Side-chain changes in a nanobody against a Carnobacterium repeat protein

The starting design is a 122-residue nanobody with no reliably predicted position on its target, the Tetratrico peptide repeat group 5 domain-containing protein from Carnobacterium. All structures and outcomes here are computed, so real binding may differ.

Target sequence: MKSKLLEAIILRENNQSKEALNILEKLLIDEPLNGPIYYQSAWCCDNLSLEKEAINYYQKAIKFGLNQTDLKEAYLGLGSTYRAIGEYILAKETFLKGIDCFPENNAYRVFLAMVYYNLGEYQKGMELLLQLLAMTSSDSDIQLYQKAITYYSTRLEDKW

Starting nanobody: QVQLVESGGGLVQPGGSLRLSCAASGFIVEDMYMTWVRQAPGKGPEWIADIVYGESVIRDDSTKGRFTISRDNAKNTLYLQMTSLKPEDTALYYCTARETGGSKFHQRPIYRGPGTQVTVSS

The two are predicted to dock like this:
């Protein structure tokens, strides 16, 4: 019965990512072009705070192919791991690639705004967050000011 | 929205066979991590089988060799083939599903169906 990948996934879900990673790394010896195995390995490395290893595994997962659901999360994970280790330009590029591939995923824009802060591009970060707030809020008081929030989001430095 | 509806249960004599179905709507089963779970009266849930990425496992030793998990992506349906049924297999059987993607940054919702009753009795 061939079930080592599934055994590793179950171990990861049971907070045993170190044991899962040992299995996954052995599987990669036999299947070195398997995107899902690299993706599961990256997830385990993130759980273990092994950021450099996680980055390498995310990159290979994307290179060798993932389904749409996994790919969407892989861009989020890769970009967030880059940001965690201070690779802000790489994080920005990763989140922009995620937006290009999955334009409806507003989570990329939230994390991209954090990266703009890290890069000192504060106006871009604020603009992005204010536009998201205006567009996505269900709070009725915020909705009343949707036009004003949108208008001022690109005009934060303007004087009246 | 994922919706799961099980069918194929019923009353069967010991040694009999049943094939349970779990029909999915709202998402493609091929992209899902899916399980079969059973719960006997007065007992906790027991995870029987998992399937993801074309890989499957039967978790419980008492059902190995007797139960098989599979899915038909064209019909968007998960199956549990049960053979050599025993009275101790009597339980409510239900399927679960969740998306395969995720990270340490968020949990995935788990969907379950209402289940189908299997009763193994003389």
């Amino acid at each position: 019965m061939k079930s080592k990948l599934l055994e590793a996934i179950i171990l990861r879900e049971n907070n045993q990512s170190k044991e899962a990673l040992n299995i996954l790394e052995k599987l990669l010896i036999d299947e070195p072009l398997n995107g899902p195995i690299y993706y599961q390995s990256a997830w385990c490395c993130d759980n273990l705070s092994l950021e450099k290893e996680a980055i390498n595994y995310y990159q290979k997962a994307i290179k060798f192919g993932l389904n749409q659901t996994d790919l969407k999360e892989a861009y989020l994970g890769l970009g967030s791991t880059y940001r965690a280790i201070g690779e802000y330009i790489l994080a920005k590029e990763t989140f922009l690639k995620g937006i290009d591939c999955f334009p409806e995923n507003n989570a990329y824009r939230v994390f991209l705004a954090m990266v703009y802060y890290n890069l000192g591009e504060y106006q871009k970060g604020m603009e992005l967050l204010l536009q998201l707030l205006a567009m996505t809020s269900s709070d009725s008081d915020i909705q009343l000011y949707q036009k004003a929030i949108t208008y001022y989001s690109t005009r934060l430095e303007d004087k009246w | 929205q994922v919706q799961l509806v099980e069918s194929g249960g019923g009353l069967v004599q010991p040694g009999g066979s049943l094939r349970l179905s779990c029909a999915a709507s709202g998402f493609i089963v091929e992209d899902m991590y899916m399980t079969w779970v059973r719960q006997a009266p007065g007992k906790g849930p027991e995870w029987i089988a998992d399937i993801v990425y074309g890989e499957s496992v039967i978790r419980d030793d008492s059902t190995k060799g007797r139960f098989t998990i599979s899915r038909d992506n064209a019909k968007n349906t998960l199956y549990l083939q049960m053979t050599s049924l025993k009275p101790e297999d009597t339980a409510l059987y239900y399927c679960t599903a969740r998306e395969t993607g995720g990270s340490k940054f968020h949990q995935r919702p788990i969907y379950r169906g209402p289940g189908t009753q299997v009763t193994v009795s003389s």

Residues are numbered sequentially along each chain, not by an antibody scheme. Every change is made in the nanobody, and each design is compared with its parent sequence, the best one so far.

1. What happens with Y53->H in CDR2 and K104->N in CDR3, where neither old residue has a known partner? The design is predicted to bind more weakly than the start. It has a smaller ring and one less positive charge, but its placement is also uncertain, so contacts cannot explain the loss.

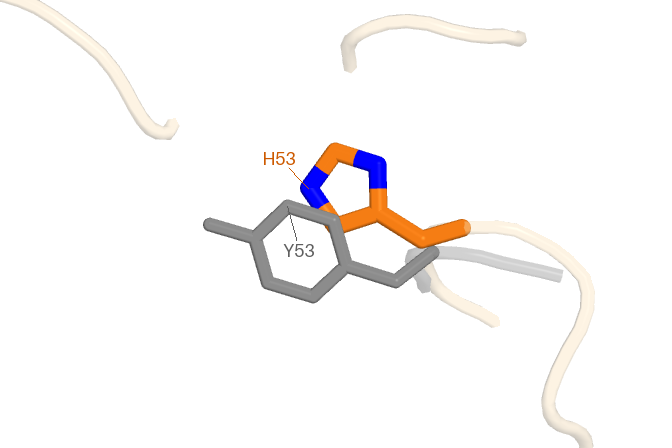
Y53->H, with the old binder laid onto the new pose, the old side chain gray and the new one orange; target residues, blue in the close-ups, are too distant to appear here. Each close-up shows one of several predicted models, with close polar atoms joined by dashes; some don't hold up in repeat predictions, and the text doesn't count them.

2. How does the start respond when D31->N removes a negative charge from CDR1 and S103->D adds one to CDR3? Predicted binding is weaker. The nanobody still has no dependable position, which leaves the cause open.

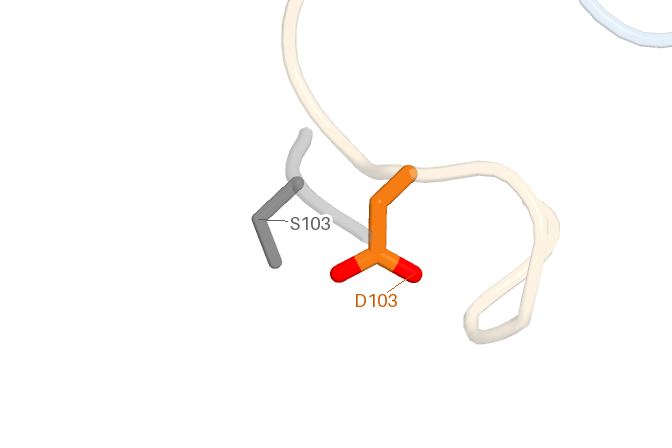
S103->D, with the old binder laid onto the new pose and no target residue near enough to draw.

3. What about two smaller side chains, I58->T in CDR2 and F105->L in CDR3? This pair is predicted to bind more weakly. Both changes reduce hydrophobic surface, but without a trustworthy complex the loss cannot be tied to any contact.

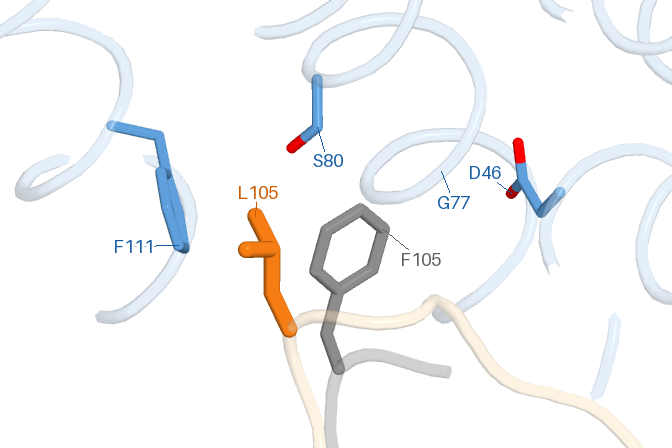
F105->L with target residues D46, G77, S80 and F111.

4. What follows from T100->H and R108->E, which add a ring and reverse a charge in CDR3? The model expects weaker binding, and the start remains the parent sequence. The placement stays too doubtful to offer a reason.

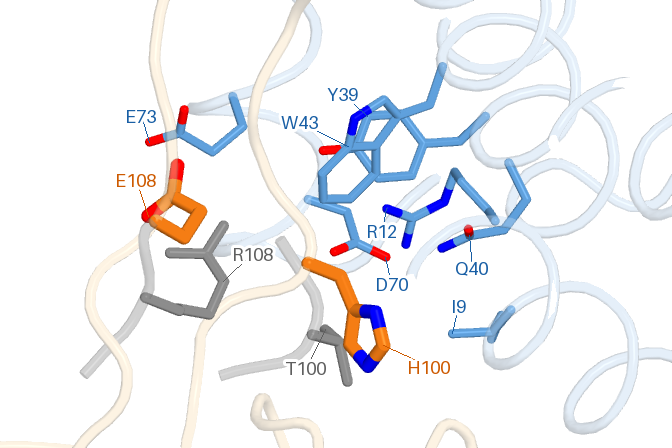
T100->H and R108->E with target residues including R12, Q40, D70 and E73.

5. What if V57->L lengthens a CDR2 side chain while S103->G removes one from CDR3? The design is predicted to bind much more tightly and becomes the parent sequence. It now has a well-defined position on the target's helices, with L57 resting against target L6 and G103 grazing target W43. Leucine may reach the hydrophobic surface better, and glycine may let the loop settle, but their contributions cannot be separated.

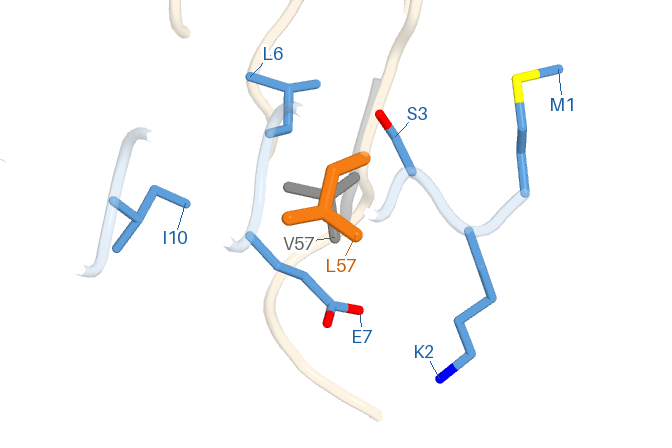
V57->L with target residues including S3, L6, E7 and I10.

6. How do Y53->H and G103->N fare? In the parent sequence, Y53 lies against target L5, I9, P36 and D70 and hydrogen-bonds to that aspartate, while G103 brushes target W43. The design is predicted to bind much more weakly and loses its clear placement. Histidine may be too short to reach target D70 as tyrosine does, or asparagine may crowd the loop.

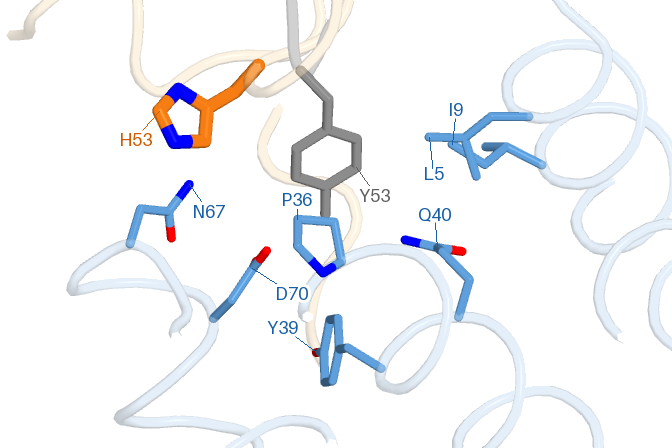
Y53->H laid onto the parent's pose, with target residues including L5, I9, P36 and D70.

7. What comes of G101->E and H106->Y, given that the G101 backbone hydrogen-bonds to target D70 and H106 to target E73? Binding is predicted to be far weaker, and no reliable complex emerges. A glutamate near these two acidic target residues could be repelled, though the larger ring at 106 may also matter.

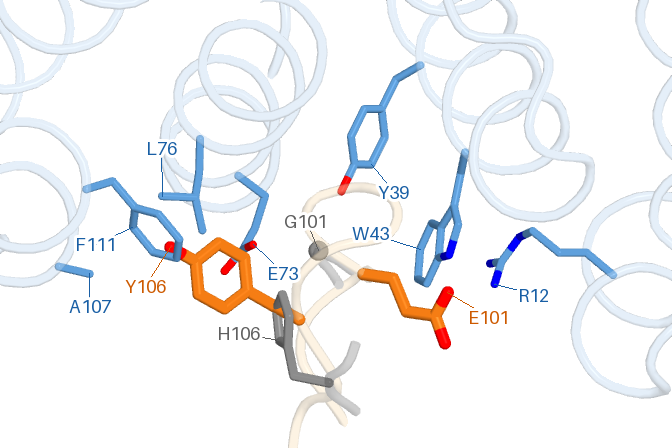
G101->E and H106->Y laid onto the parent's pose, with target residues including R12, Y39, W43 and E73.

8. Where Y33 rests on target L6 and I9 and T100 hydrogen-bonds to target D70, what do Y33->R and T100->A do? The nanobody is predicted to bind much more weakly, and its position becomes uncertain. Arginine would bring charge to a hydrophobic patch, and alanine lacks threonine's hydroxyl; either could account for the loss.

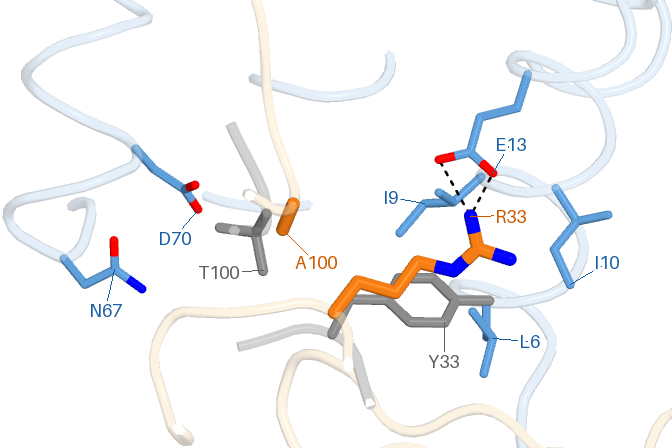
Y33->R and T100->A with target residues including L6, I9, E13 and D70.

9. What is the effect of S56->V and I58->F in CDR2? S56 only skims target M1, S3 and L6, and I58 just reaches target M1. The design is predicted to bind more weakly. V56 lightly touches target S3 and L6, F58 finds no steady partner, and the nanobody's E55 now leans on target L6. The added hydrophobic surface seems to find little to cover.

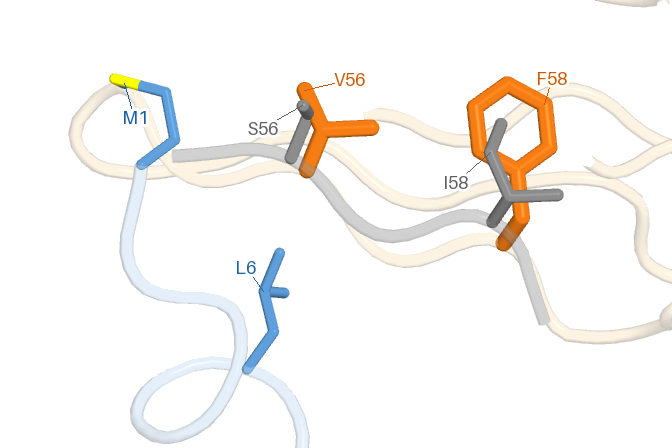
S56->V and I58->F with target residues M1 and L6.

10. How about D50->L, at a residue lying against target L6, with G101->S, at one whose backbone bonds to target D70? Much weaker binding is predicted, with no dependable placement. Leucine might seem a good match for target L6, but its bulk could disturb the fit, or the loop may need glycine's flexibility at 101.

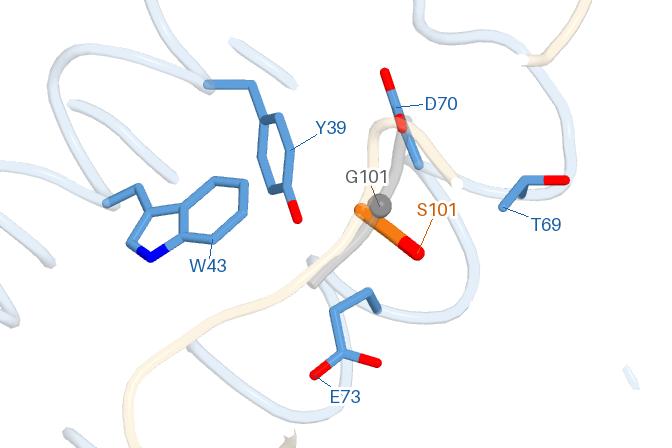
G101->S with target residues Y39, W43, T69, D70 and E73.

11. What happens when R59->F replaces an arginine resting on target I10 and G103->E replaces the glycine beside target W43? This design is predicted to bind far more weakly and cannot be placed with confidence. A rigid ring may not follow the surface as arginine's flexible chain does, and glutamate adds bulk and charge where space may be tight.

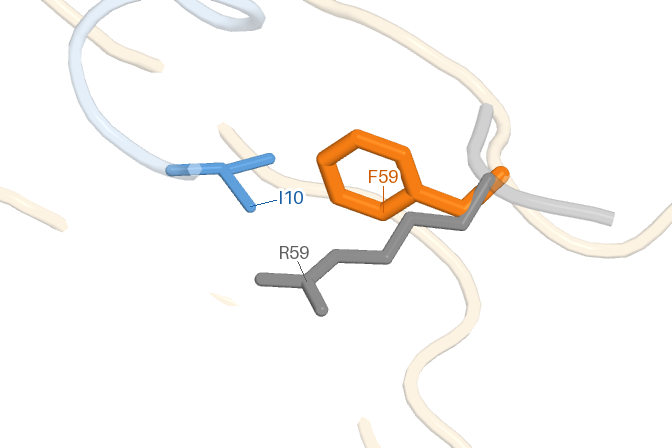
R59->F laid onto the parent's pose, with target residue I10.

12. With D31 just touching target N67 and G103 just touching target W43, what results from D31->E and G103->D? The prediction is for much weaker binding, and the complex is no longer well defined. The change at 31 keeps its charge, so suspicion falls more on the loss of glycine, although neither change is tested alone.

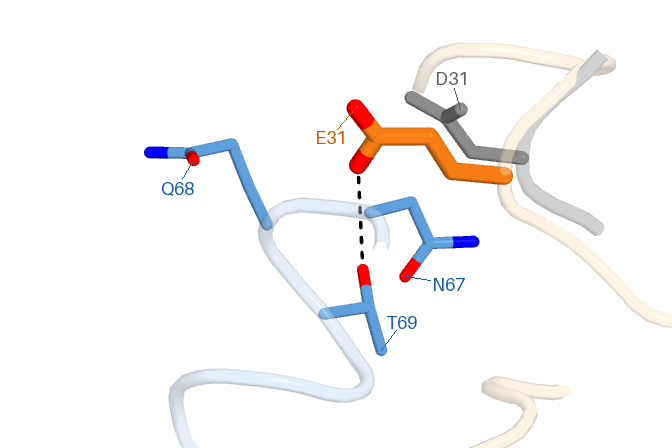
D31->E with target residues N67, Q68 and T69.

13. What does Y33->V do by itself, removing the ring that lies against target L6 and I9? It is predicted to bind more tightly, and this design becomes the parent sequence. V33 only grazes those two residues, but the nanobody's D31 now settles against target N67 and T69 and hydrogen-bonds to the latter. Meanwhile Y53 loses its packing with target I9, and the backbone bonds from G101 to target D70 and from G102 to target Y39 disappear. The smaller side chain may let the nanobody shift into a better overall fit.

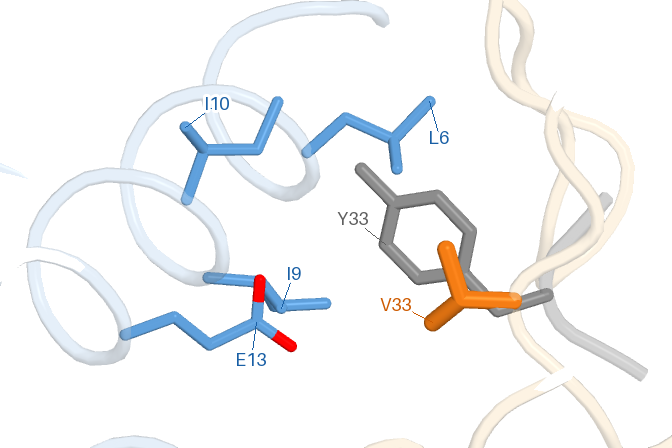
Y33->V with target residues L6, I9, I10 and E13.

14. How do M32->Y and V33->I affect CDR1, where M32 brushes target T69 and V33 brushes target L6 and I9? Predicted binding is tighter, and both changes join the parent sequence. Y32 keeps the light touch on target T69, I33 skims target E13 as well as L6 and I9, and the T100 side chain loses a hydrogen bond to target Q40. Isoleucine may fill the space better, but these contacts do not clearly explain the gain.

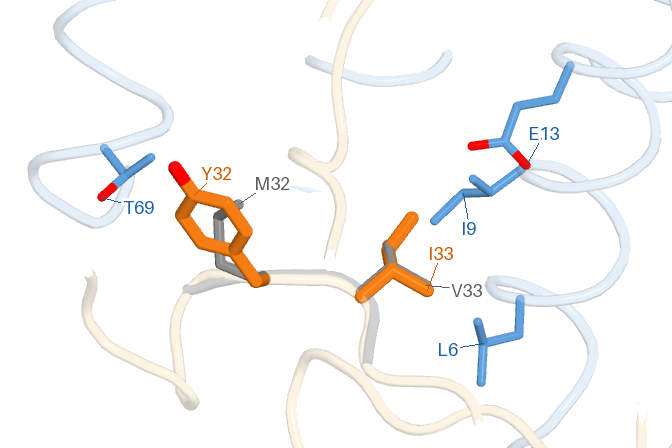
V33->I and M32->Y with target residues L6, I9, E13 and T69.

15. What about G103->S with H106->V? G103 lightly contacts target W43 and N47, and H106 does the same with target W43 and E73. The design is predicted to bind much more weakly. S103 grazes target W43 and Y58, and V106 only target E73. The G102 backbone regains its bond to target Y39 and K104 meets target D46, but D31 loses its hold on target N67 and T69. An altered CDR3 may therefore be pulling CDR1 out of place.

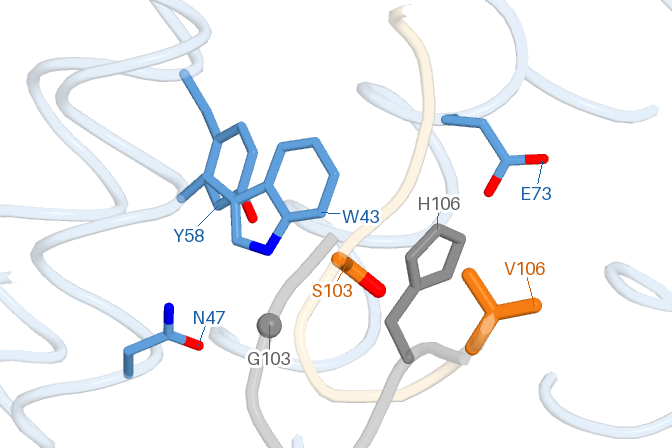
G103->S and H106->V with target residues W43, N47, Y58 and E73.

16. What do Y32->W and R59->K do, where Y32 skims target T69 and R59 lies on target I10? Far weaker binding is expected, and the placement becomes unreliable. Although both changes keep their chemical class, tryptophan may be too large, or lysine may be a poor substitute for arginine's broad, flat end.

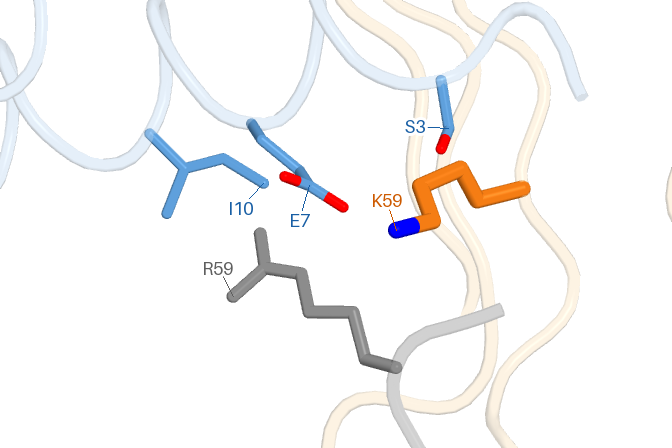
R59->K laid onto the parent's pose, with target residues S3, E7 and I10.

17. With S56 lightly touching target S3 and L6 and R108 forming a salt bridge with target E73, how do S56->F and R108->N fare? The design is predicted to bind much more weakly and has no clear position on the target. Asparagine cannot keep the charge pair, and phenylalanine may crowd the start of the target's first helix; either could be responsible.

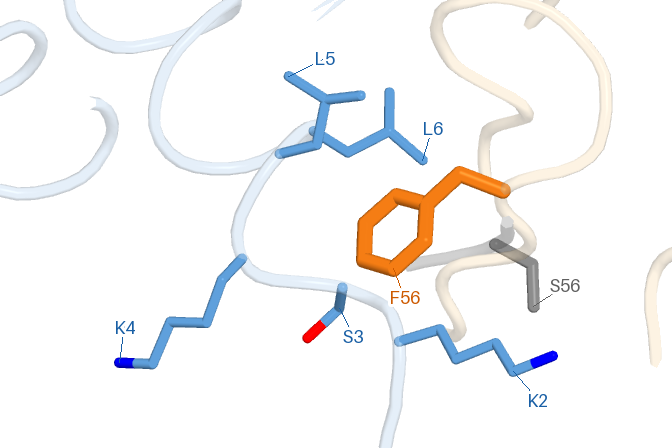
S56->F laid onto the parent's pose, with target residues K2, S3, K4, L5 and L6.

The best of the series is design 14, which carries M32->Y, Y33->I, V57->L and S103->G and is predicted to bind much more tightly than the start, with a confidently modelled interface.

Its sequence: QVQLVESGGGLVQPGGSLRLSCAASGFIVEDYIMTWVRQAPGKGPEWIADIVYGESLIRDDSTKGRFTISRDNAKNTLYLQMTSLKPEDTALYYCTARETGGGKFHQRPIYRGPGTQVTVSS

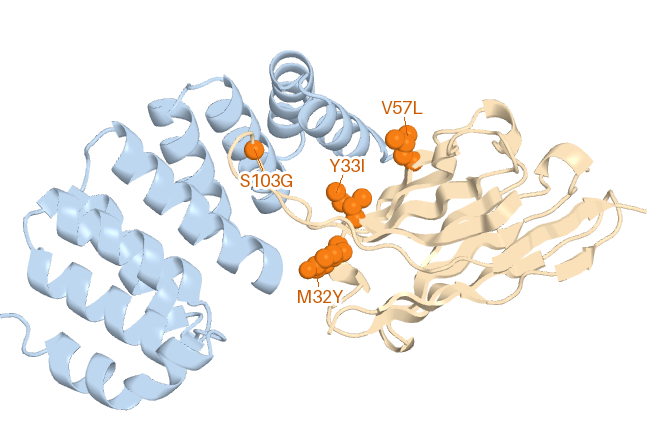
The whole final complex, with the target pale blue, the nanobody pale orange and the side chains that differ from the start as orange spheres.

The predictions favor a binder that covers the hydrophobic face of the target's first helix with CDR2. The nanobody's D50, V52 and L57 gather around target L6, with L57 also reaching target E7, and R59 lies on target I10. Tyrosine suits position 53, offering a ring to target L5 and P36 and a hydrogen bond to target D70. In CDR1, they favor a medium-sized aliphatic residue at 33, alongside Y32, and an aspartate at 31 that hydrogen-bonds to target N67 and T69.

CDR3 supplies most of the modelled polar contacts. R98 and R108 form salt bridges with target E13 and E73 respectively, T100 hydrogen-bonds to target D70, and K104 to target S49. The loop's backbone at 100, 102 and 104 bonds to target R12, Q40 and N47, which may be why the better designs keep glycine at 101 and 103. E99 rests on target T69, though close to the like charge of target E73.

The predictions disfavor side chains at nanobody positions 101 and 103, hydrophobic bulk at 56, histidine at 53, and loss of the threonine at 100 or the arginines at 59 and 108. Each of these warnings comes from paired changes, so it rests on a recurring pattern rather than an isolated effect.